The target is a DUF86 domain-containing protein from Sphingomonas.

Target sequence: MKSSDATDLDRCELILELIAHVERRLGSKSEAEFLNDKDEIDLTAFRLSAIGETSNKLSAALRERHPGIYAMRNIIAHDYSTLEAALVWRAATERLNHLKSVCATEIGRRSQ

Starting binder: DDDDDDDDDDDDDDDDLEREVDRLYFRLVRDFSEFLDSLSGNSELVREAFSEYNRLVFSLFELLSEGVSEDKIPAVDDEIADFRAKFASRASR

This is the structural model for those sequences.
């Protein structure tokens, strides 16, 4: 097993942990509730940024197996002061499923 | 000391430093995520914590960009521990 594979697995585990936190906090909220909760907007934007940064460091080999995973980085910028809350909501509720599936797949590949 | 200093920039020194920075980054992100998860509606505290988090992330990745300062890793590690302790007690207020 290459060292980049071991690092990719650590990154996938962090990504899945962050996604689980996003899903737990937002799964019982409407978009209207989210848009009126500055703390939730900021927390979710943080988690999306960490997800995006971590996924950006995934190896080239992993990226070639899963070509759609970098759209998240392009949507979430590091500058939280300019993010619109509706974009944060959309990314958190609609854009994480593919990355979640990719990370679960990659962790399962190591088990083999 | 003798093993690592003799191989100063060839093989695995960059991997070791990058692995340490990754470990500290993972720790910082997890601690900050758990801290913010415990917040009860204090937007100003959240923004202050974001500012400190971003500064710490920048400091971590600066360690990689210039090959400077293995000596700086313990200081950044201490700042991460201080950040967690500082904001954990305030989050319950």
């Amino acid at each position: 097993m290459k060292s980049s594979d071991a690092t990719d697995l650590d990154r996938c585990e962090l990504i899945l942990e962050l996604i689980a936190h996003v899903e737990r906090r937002l799964g019982s909220k409407s978009e209207a509730e989210f848009l009126n909760d500055k703390d939730e907007i900021d927390l979710t934007a943080f988690r999306l940024s960490a997800i995006g940064e971590t996924s950006n460091k995934l190896s080239a080999a992993l990226r070639e197996r899963h070509p759609g995973i970098y759209a998240m980085r392009n949507i979430i910028a590091h500058d939280y002061s300019t993010l619109e809350a509706a974009l944060v909501w959309r990314a958190a509720t609609e854009r994480l499923n593919h990355l979640k599936s990719v990370c679960a797949t990659e962790i399962g590949r190591r088990s083999q | 000391d003798d093993d690592d200093d003799d191989d100063d920039d060839d093989d695995d020194d960059d991997d070791d430093l990058e692995r340490e920075v990754d470990r500290l980054y993972f720790r910082l992100v997890r601690d900050f995520s758990e801290f913010l998860d415990s917040l009860s509606g204090n937007s100003e505290l959240v923004r202050e914590a974001f500012s400190e988090y971003n500064r710490l992330v920048f400091s971590l990745f600066e360690l990689l960009s210039e090959g400077v300062s293995e000596d700086k890793i313990p200081a950044v590690d201490d700042e991460i521990a201080d950040f967690r302790a500082k904001f954990a007690s305030r989050a319950s207020r």

All structures and binding effects here come from computation, not measurement.

## Mutant 1

What does the binder swap N42A do?

Prediction: It is predicted to destabilize the complex, so the starting binder remains the baseline. Loop residue N42 only grazes target D39, which does not explain why the mutant has no reliable binding pose.

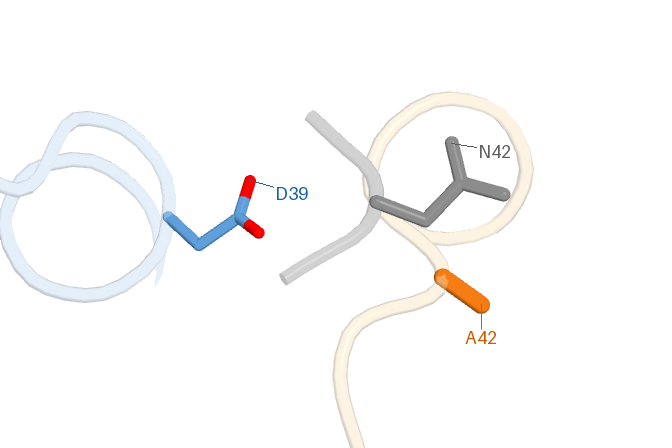
N42A beside target D39, with the old side chain gray, the new one orange and the target blue. In every panel, a dashed line is a polar contact in that particular model; only those that persist from model to model count as bonds in the text.

## Mutant 2

How does V29A fare?

Prediction: Destabilization is predicted. In binder helix 1, V29 rests against target L14, L18 and A50. The mutant cannot be placed confidently, perhaps because alanine underfills this hydrophobic patch.

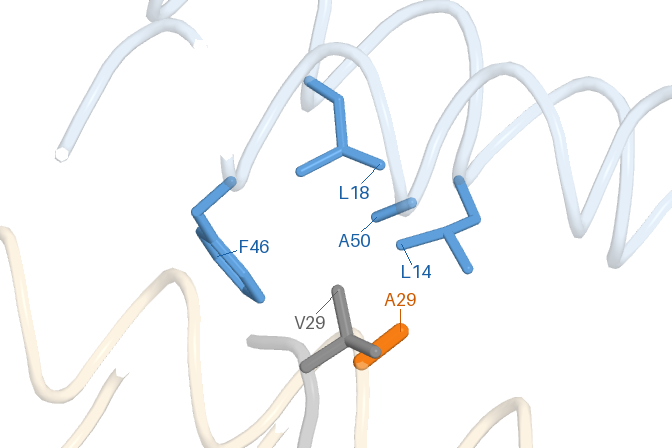
V29A with target L14, L18, F46 and A50.

## Mutant 3

What about F50L, in helix 2?

Prediction: Expected stability hardly changes, and the baseline stays. Leucine meets target D42 and F46 as phenylalanine does, so the ring seems dispensable.

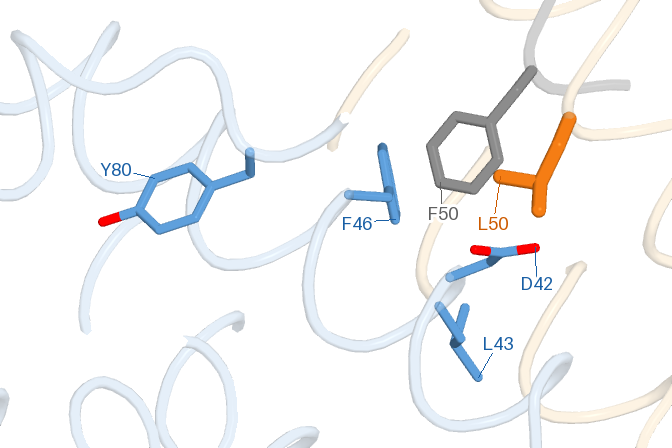
F50L with target D42, L43, F46 and Y80.

## Mutant 4

What do E18K, D22R and F26M do together?

Prediction: They are predicted to destabilize the complex, leaving its pose uncertain. In the baseline's first helix, E18 brushes target R11, D22 forms a salt bridge with it, and F26 covers target D10, R11 and L14. The new positive charges may repel R11, but no swap is isolated.

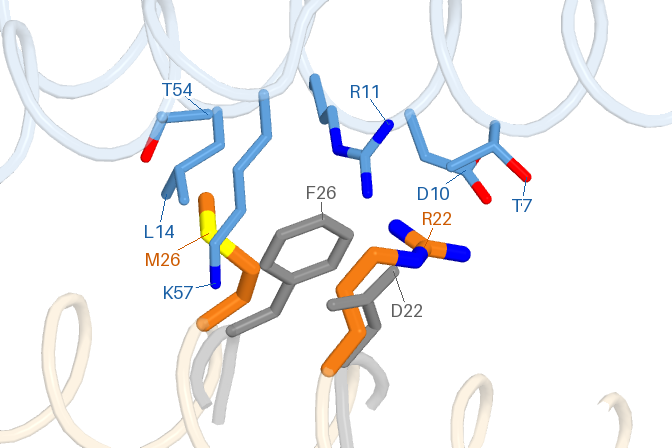
F26M and D22R overlaid on the baseline pose, near target D10, R11 and L14.

## Mutant 5

How does the pair D15E and S40L fare?

Prediction: The pair is predicted to stabilize the complex and becomes the baseline. Loop residue S40 only skims target D39, whereas leucine reaches target L43, and binder V29 gains contact with target F46. Neither residue at position 15 holds a steady contact. Added hydrophobic packing is a plausible cause, though the swaps arrive together.

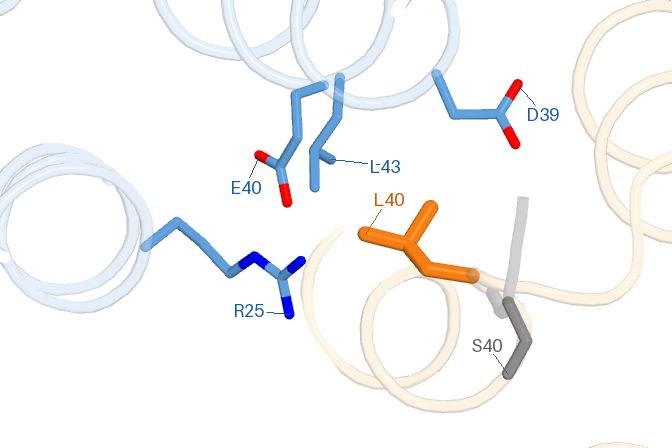
S40L with target R25, D39, E40 and L43.

## Mutant 6

What follows from D37E, in helix 1?

Prediction: Stabilization is predicted, and the swap is kept. In the baseline, aspartate forms salt bridges with target R24 and R47. Glutamate adds one to R25 and lies against target R25 and L43. Its extra methylene probably helps it reach the whole arginine cluster.

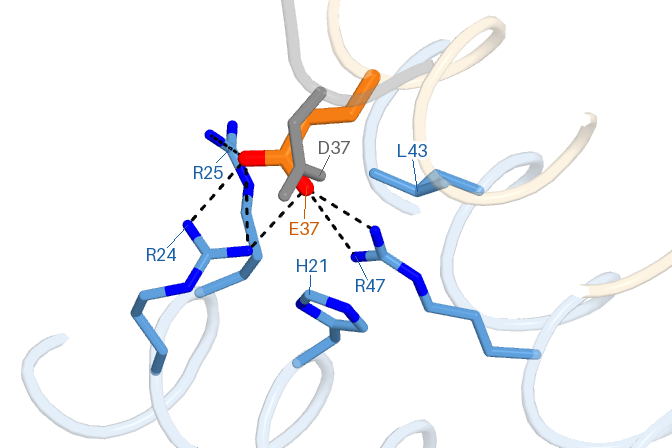
D37E with target R24, R25, L43 and R47.

## Mutant 7

What does D22S do?

Prediction: Modelled stability holds level, and the baseline stays. Salt bridges to target R11 and K57 give way to faint contacts with T7 and R11, while binder F26 gains target T7. Those bridges apparently contribute little net benefit.

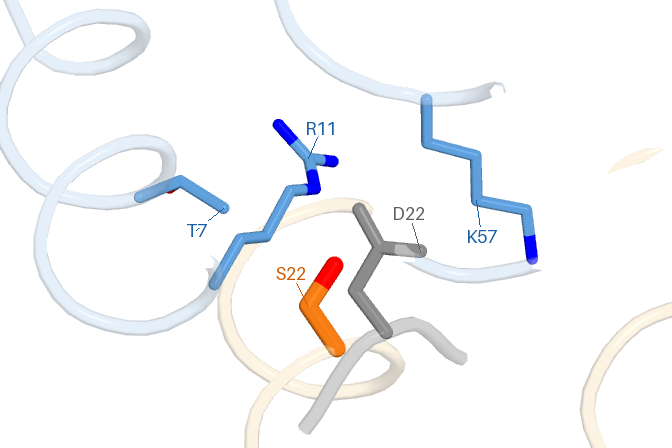
D22S with target T7, R11 and K57.

## Mutant 8

What if helix 1 takes R30W and S33Q?

Prediction: This is predicted to destabilize the complex. Tryptophan keeps arginine's packing against target L14 and E17 but forfeits the E17 salt bridge. Glutamine reaches target L18 and H21 and still hydrogen-bonds to R47, though without serine's backbone bond. Binder G41 also loses its bond to target D39. These polar losses may outweigh the gains, but neither swap can be singled out.

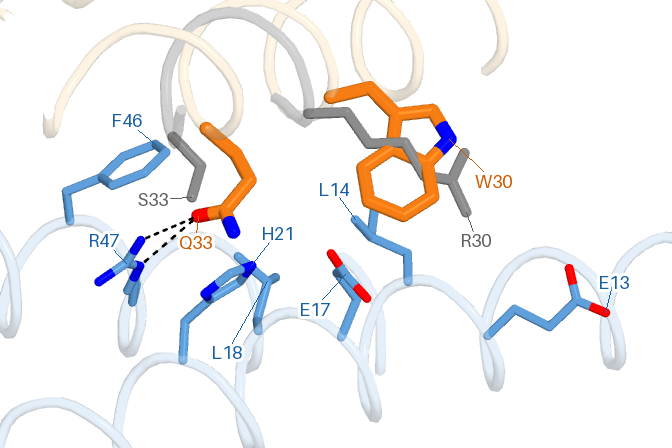
R30W and S33Q with target L14, E17, L18, H21 and R47.

## Mutant 9

How does D22E compare?

Prediction: The complex is predicted to be about as stable, so D22 stays. Glutamate keeps the salt bridge to target R11 and drops the one to K57, while binder Y25 gains a hydrogen bond to target E53. Extra reach seems unnecessary here.

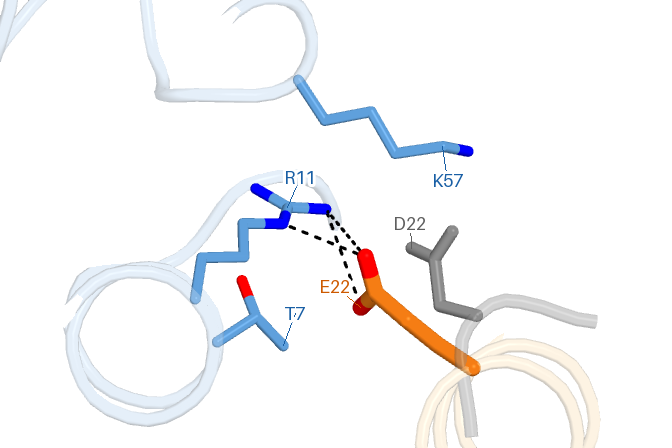
D22E with target T7, R11 and K57.

## Mutant 10

What happens with V29W?

Prediction: The swap is predicted to destabilize the complex. Tryptophan keeps valine's contact with target L14, leaves L18 and spreads across F46, A50, E53 and T54. Since alanine also scores worse, the site seems to prefer a medium-sized side chain, however much surface a larger one touches.

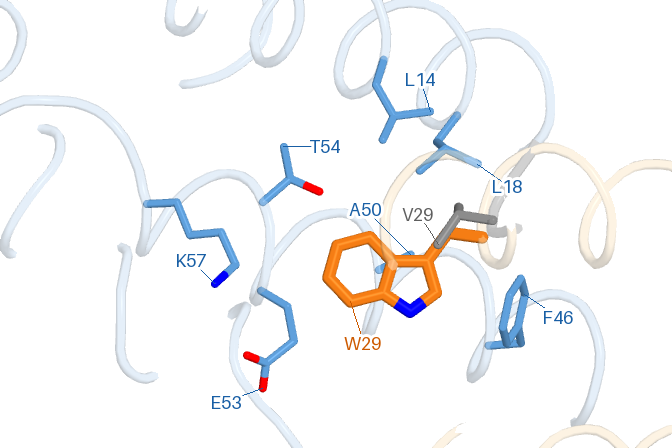
V29W with target L14, L18, F46, A50, E53 and T54.

## Mutant 11

What is the effect of E37G?

Prediction: Strong destabilization is predicted, with no dependable pose. Glycine has no side chain to pair with target R24, R25 and R47 or lean on L43, and its flexibility may also weaken the helix.

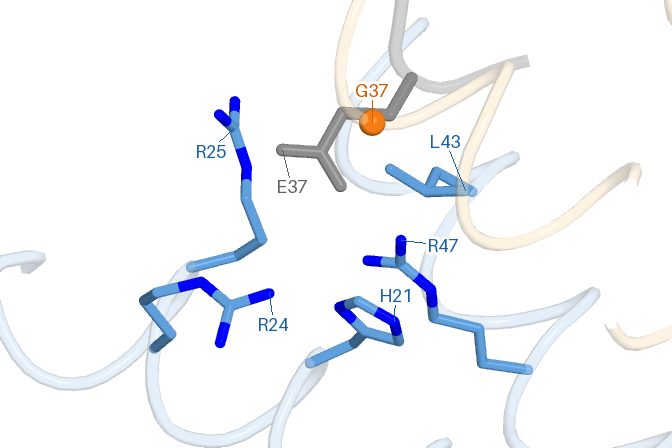
E37G with target R24, R25, L43 and R47.

## Mutant 12

How do F26N and L40K fare together?

Prediction: Computed stability is much the same, and neither is kept. Asparagine retains only target L14 among phenylalanine's partners. Lysine gives up target L43 and forms a salt bridge with target E40, but sits near the positive R25. Gains and losses may cancel.

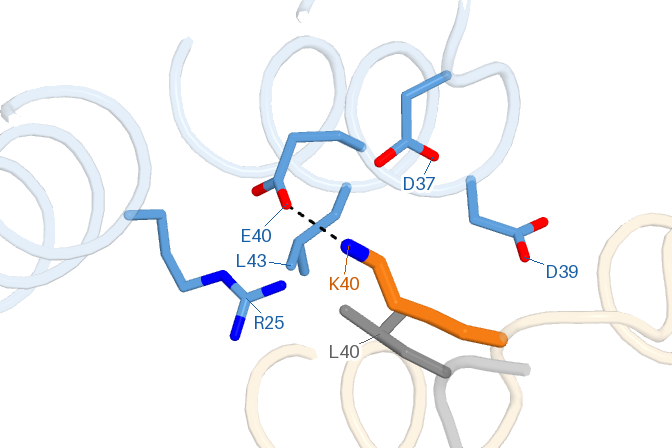
L40K with target R25, D39, E40 and L43.

## Mutant 13

What does E34P do?

Prediction: Proline is predicted to destabilize the complex. Binder E34 has no steady target contact and proline merely grazes target R47, so contacts explain little. Lacking a backbone amide hydrogen, proline probably disturbs helix 1 beside binder S33 and E37.

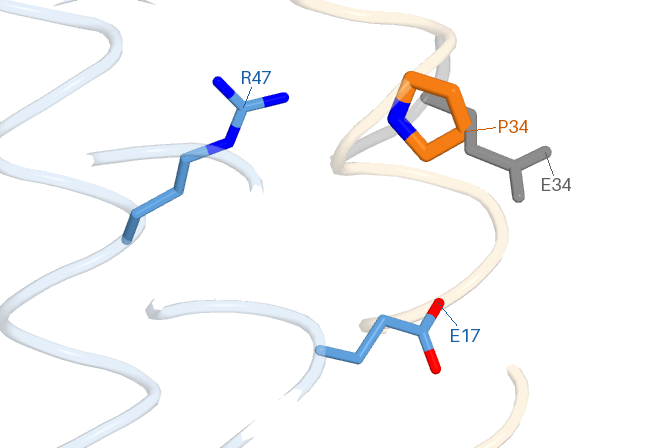
E34P with target E17 and R47.

## Mutant 14

What about L40S, restoring the original serine?

Prediction: Little change in stability is expected, and L40 stays. Serine loses target L43 and scarcely reaches D39. Several other contacts disappear, while binder E18 and R19 gain salt bridges to target R11 and D10, respectively, perhaps compensating. Leucine alone therefore cannot be credited for mutant 5.

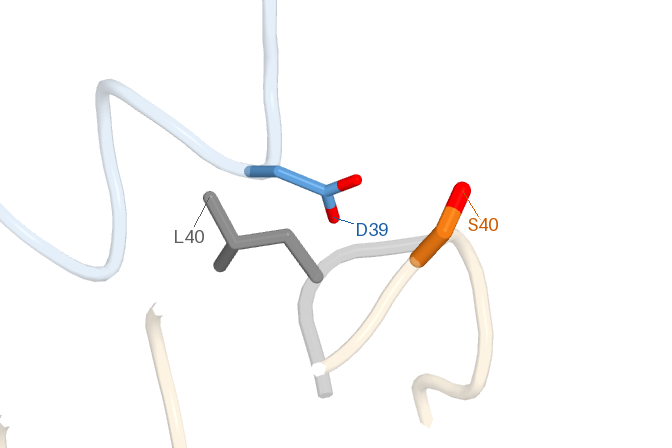
L40S near target D39, with the baseline binder overlaid on the mutant's pose.

## Mutant 15

How does E37K fare?

Prediction: It is predicted to destabilize the complex greatly, and no trustworthy pose emerges. Lysine puts a positive charge where glutamate pairs with target R24, R25 and R47, likely turning attraction into repulsion.

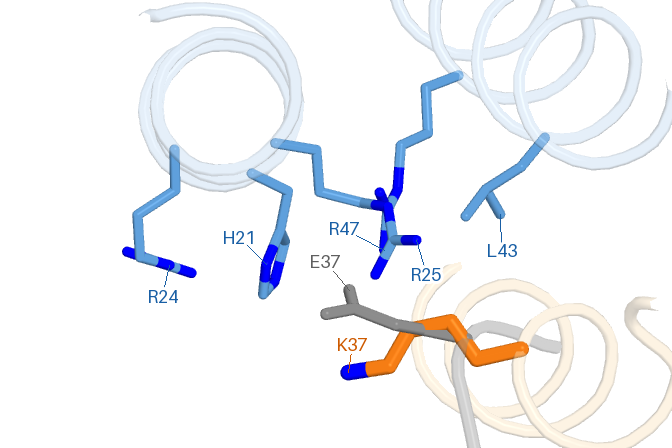
E37K with target R24, R25, L43 and R47.

## Mutant 16

What comes of combining D22S, Y25F and E37N?

Prediction: A large destabilization is predicted, and the binder's placement is uncertain. In the baseline, D22 pairs with target R11 and K57, Y25 touches target E53, and E37 engages the arginine cluster. D22S alone is neutral. Losing the charge at 37 would fit the glycine and lysine results, but Y25F may contribute.

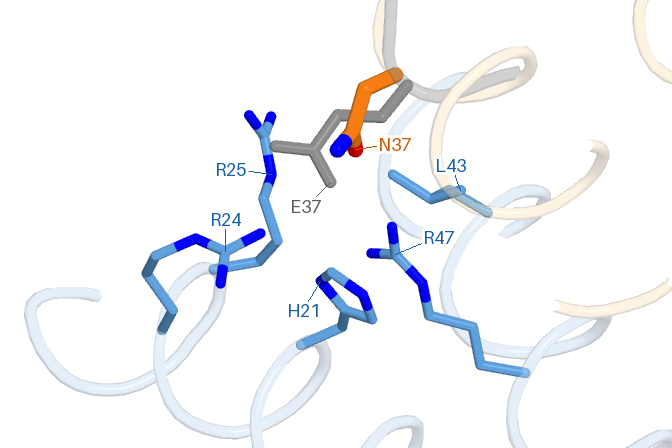
E37N with target R24, R25, L43 and R47.

## Mutant 17

What does L64E do in helix 2?

Prediction: It is predicted to stabilize the complex and joins the baseline. Leucine has no lasting target contact, whereas glutamate forms a salt bridge with target K57, a likely source of the gain. Binder S33 and F50 also pick up target F46 and Y80, respectively.

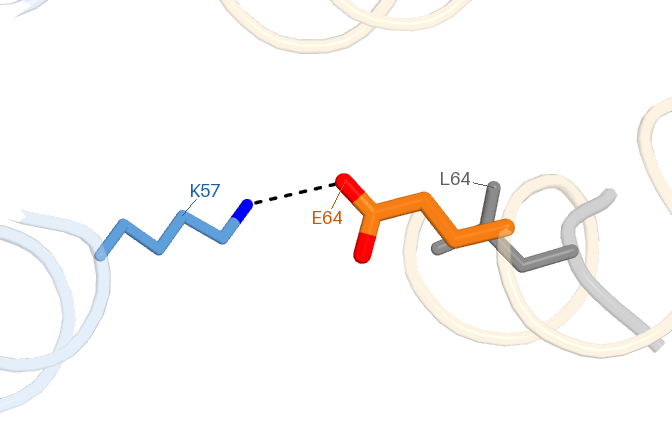
L64E with target K57.

## Mutant 18

And the nearby E66N?

Prediction: Predicted stability is essentially unchanged, so E66 stays. Neither side chain steadily touches the target, and binder F50 loses target Y80 at no apparent cost.

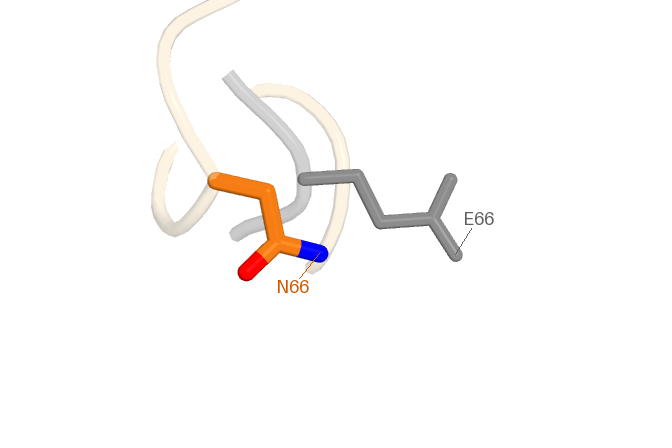
E66N, with no target residue close enough to draw.

## Mutant 19

What do F26V, V57H and A81T do together?

Prediction: The trio is predicted to stabilize the complex and is kept. Valine retains target L14 but releases D10 and R11. In helix 2, histidine packs against and hydrogen-bonds to target E53, where V57 has no steady contact. Position 81, in helix 3, stays off the interface. Binder Y25 gains contacts with target E53 and T54, while binder V29 and R30 lose some packing. The new polar contacts may explain the gain, but no swap is tested alone.

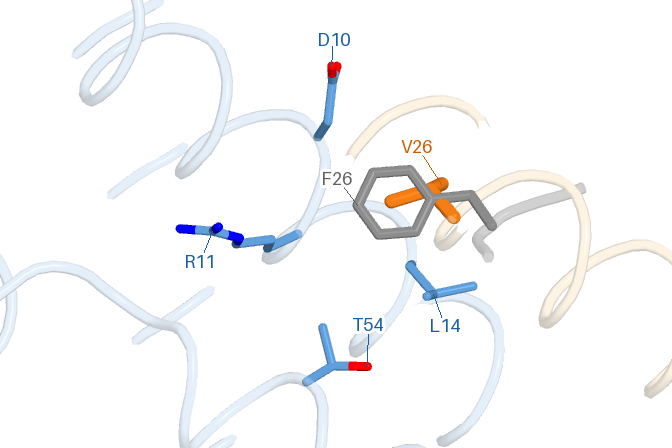
F26V with target D10, R11, L14 and T54.

## The resulting binder

The best design is mutant 19, carrying D15E, F26V, D37E, S40L, V57H, L64E and A81T. Its complex is predicted to be far more stable than the starting one, with a confidently modelled interface.

Final sequence: DDDDDDDDDDDDDDEDLEREVDRLYVRLVRDFSEFLESLLGNSELVREAFSEYNRLHFSLFELESEGVSEDKIPAVDDEITDFRAKFASRASR

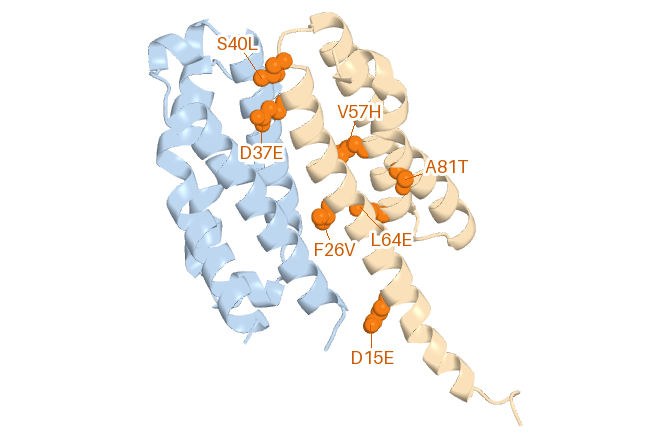
The final complex, with the target pale blue, the binder pale orange and side chains changed from the start as orange spheres.

## What does this target want?

Above all, the predictions favor an acid at binder position 37, preferably glutamate, facing target R24, R25 and R47. They also favor glutamate at 64, opposite target K57, and a medium-sized hydrophobic residue such as valine at 29, against target L14.

In the final model, binder F32, L36, F50 and Y53 surround target F46. Polar contacts join binder R30 to target E17, binder S33 to target R47, and binder Y25 and H57 to target E53, though their separate contributions are untested. Binder positions 22, 40, 50 and 66 tolerate the single swaps tried.

The predictions argue against removing or reversing the charge at 37, very small or bulky residues at 29, and proline within helix 1. Less certainly, they disfavor enlarging 30 and 33 together or placing positive charges near target R11.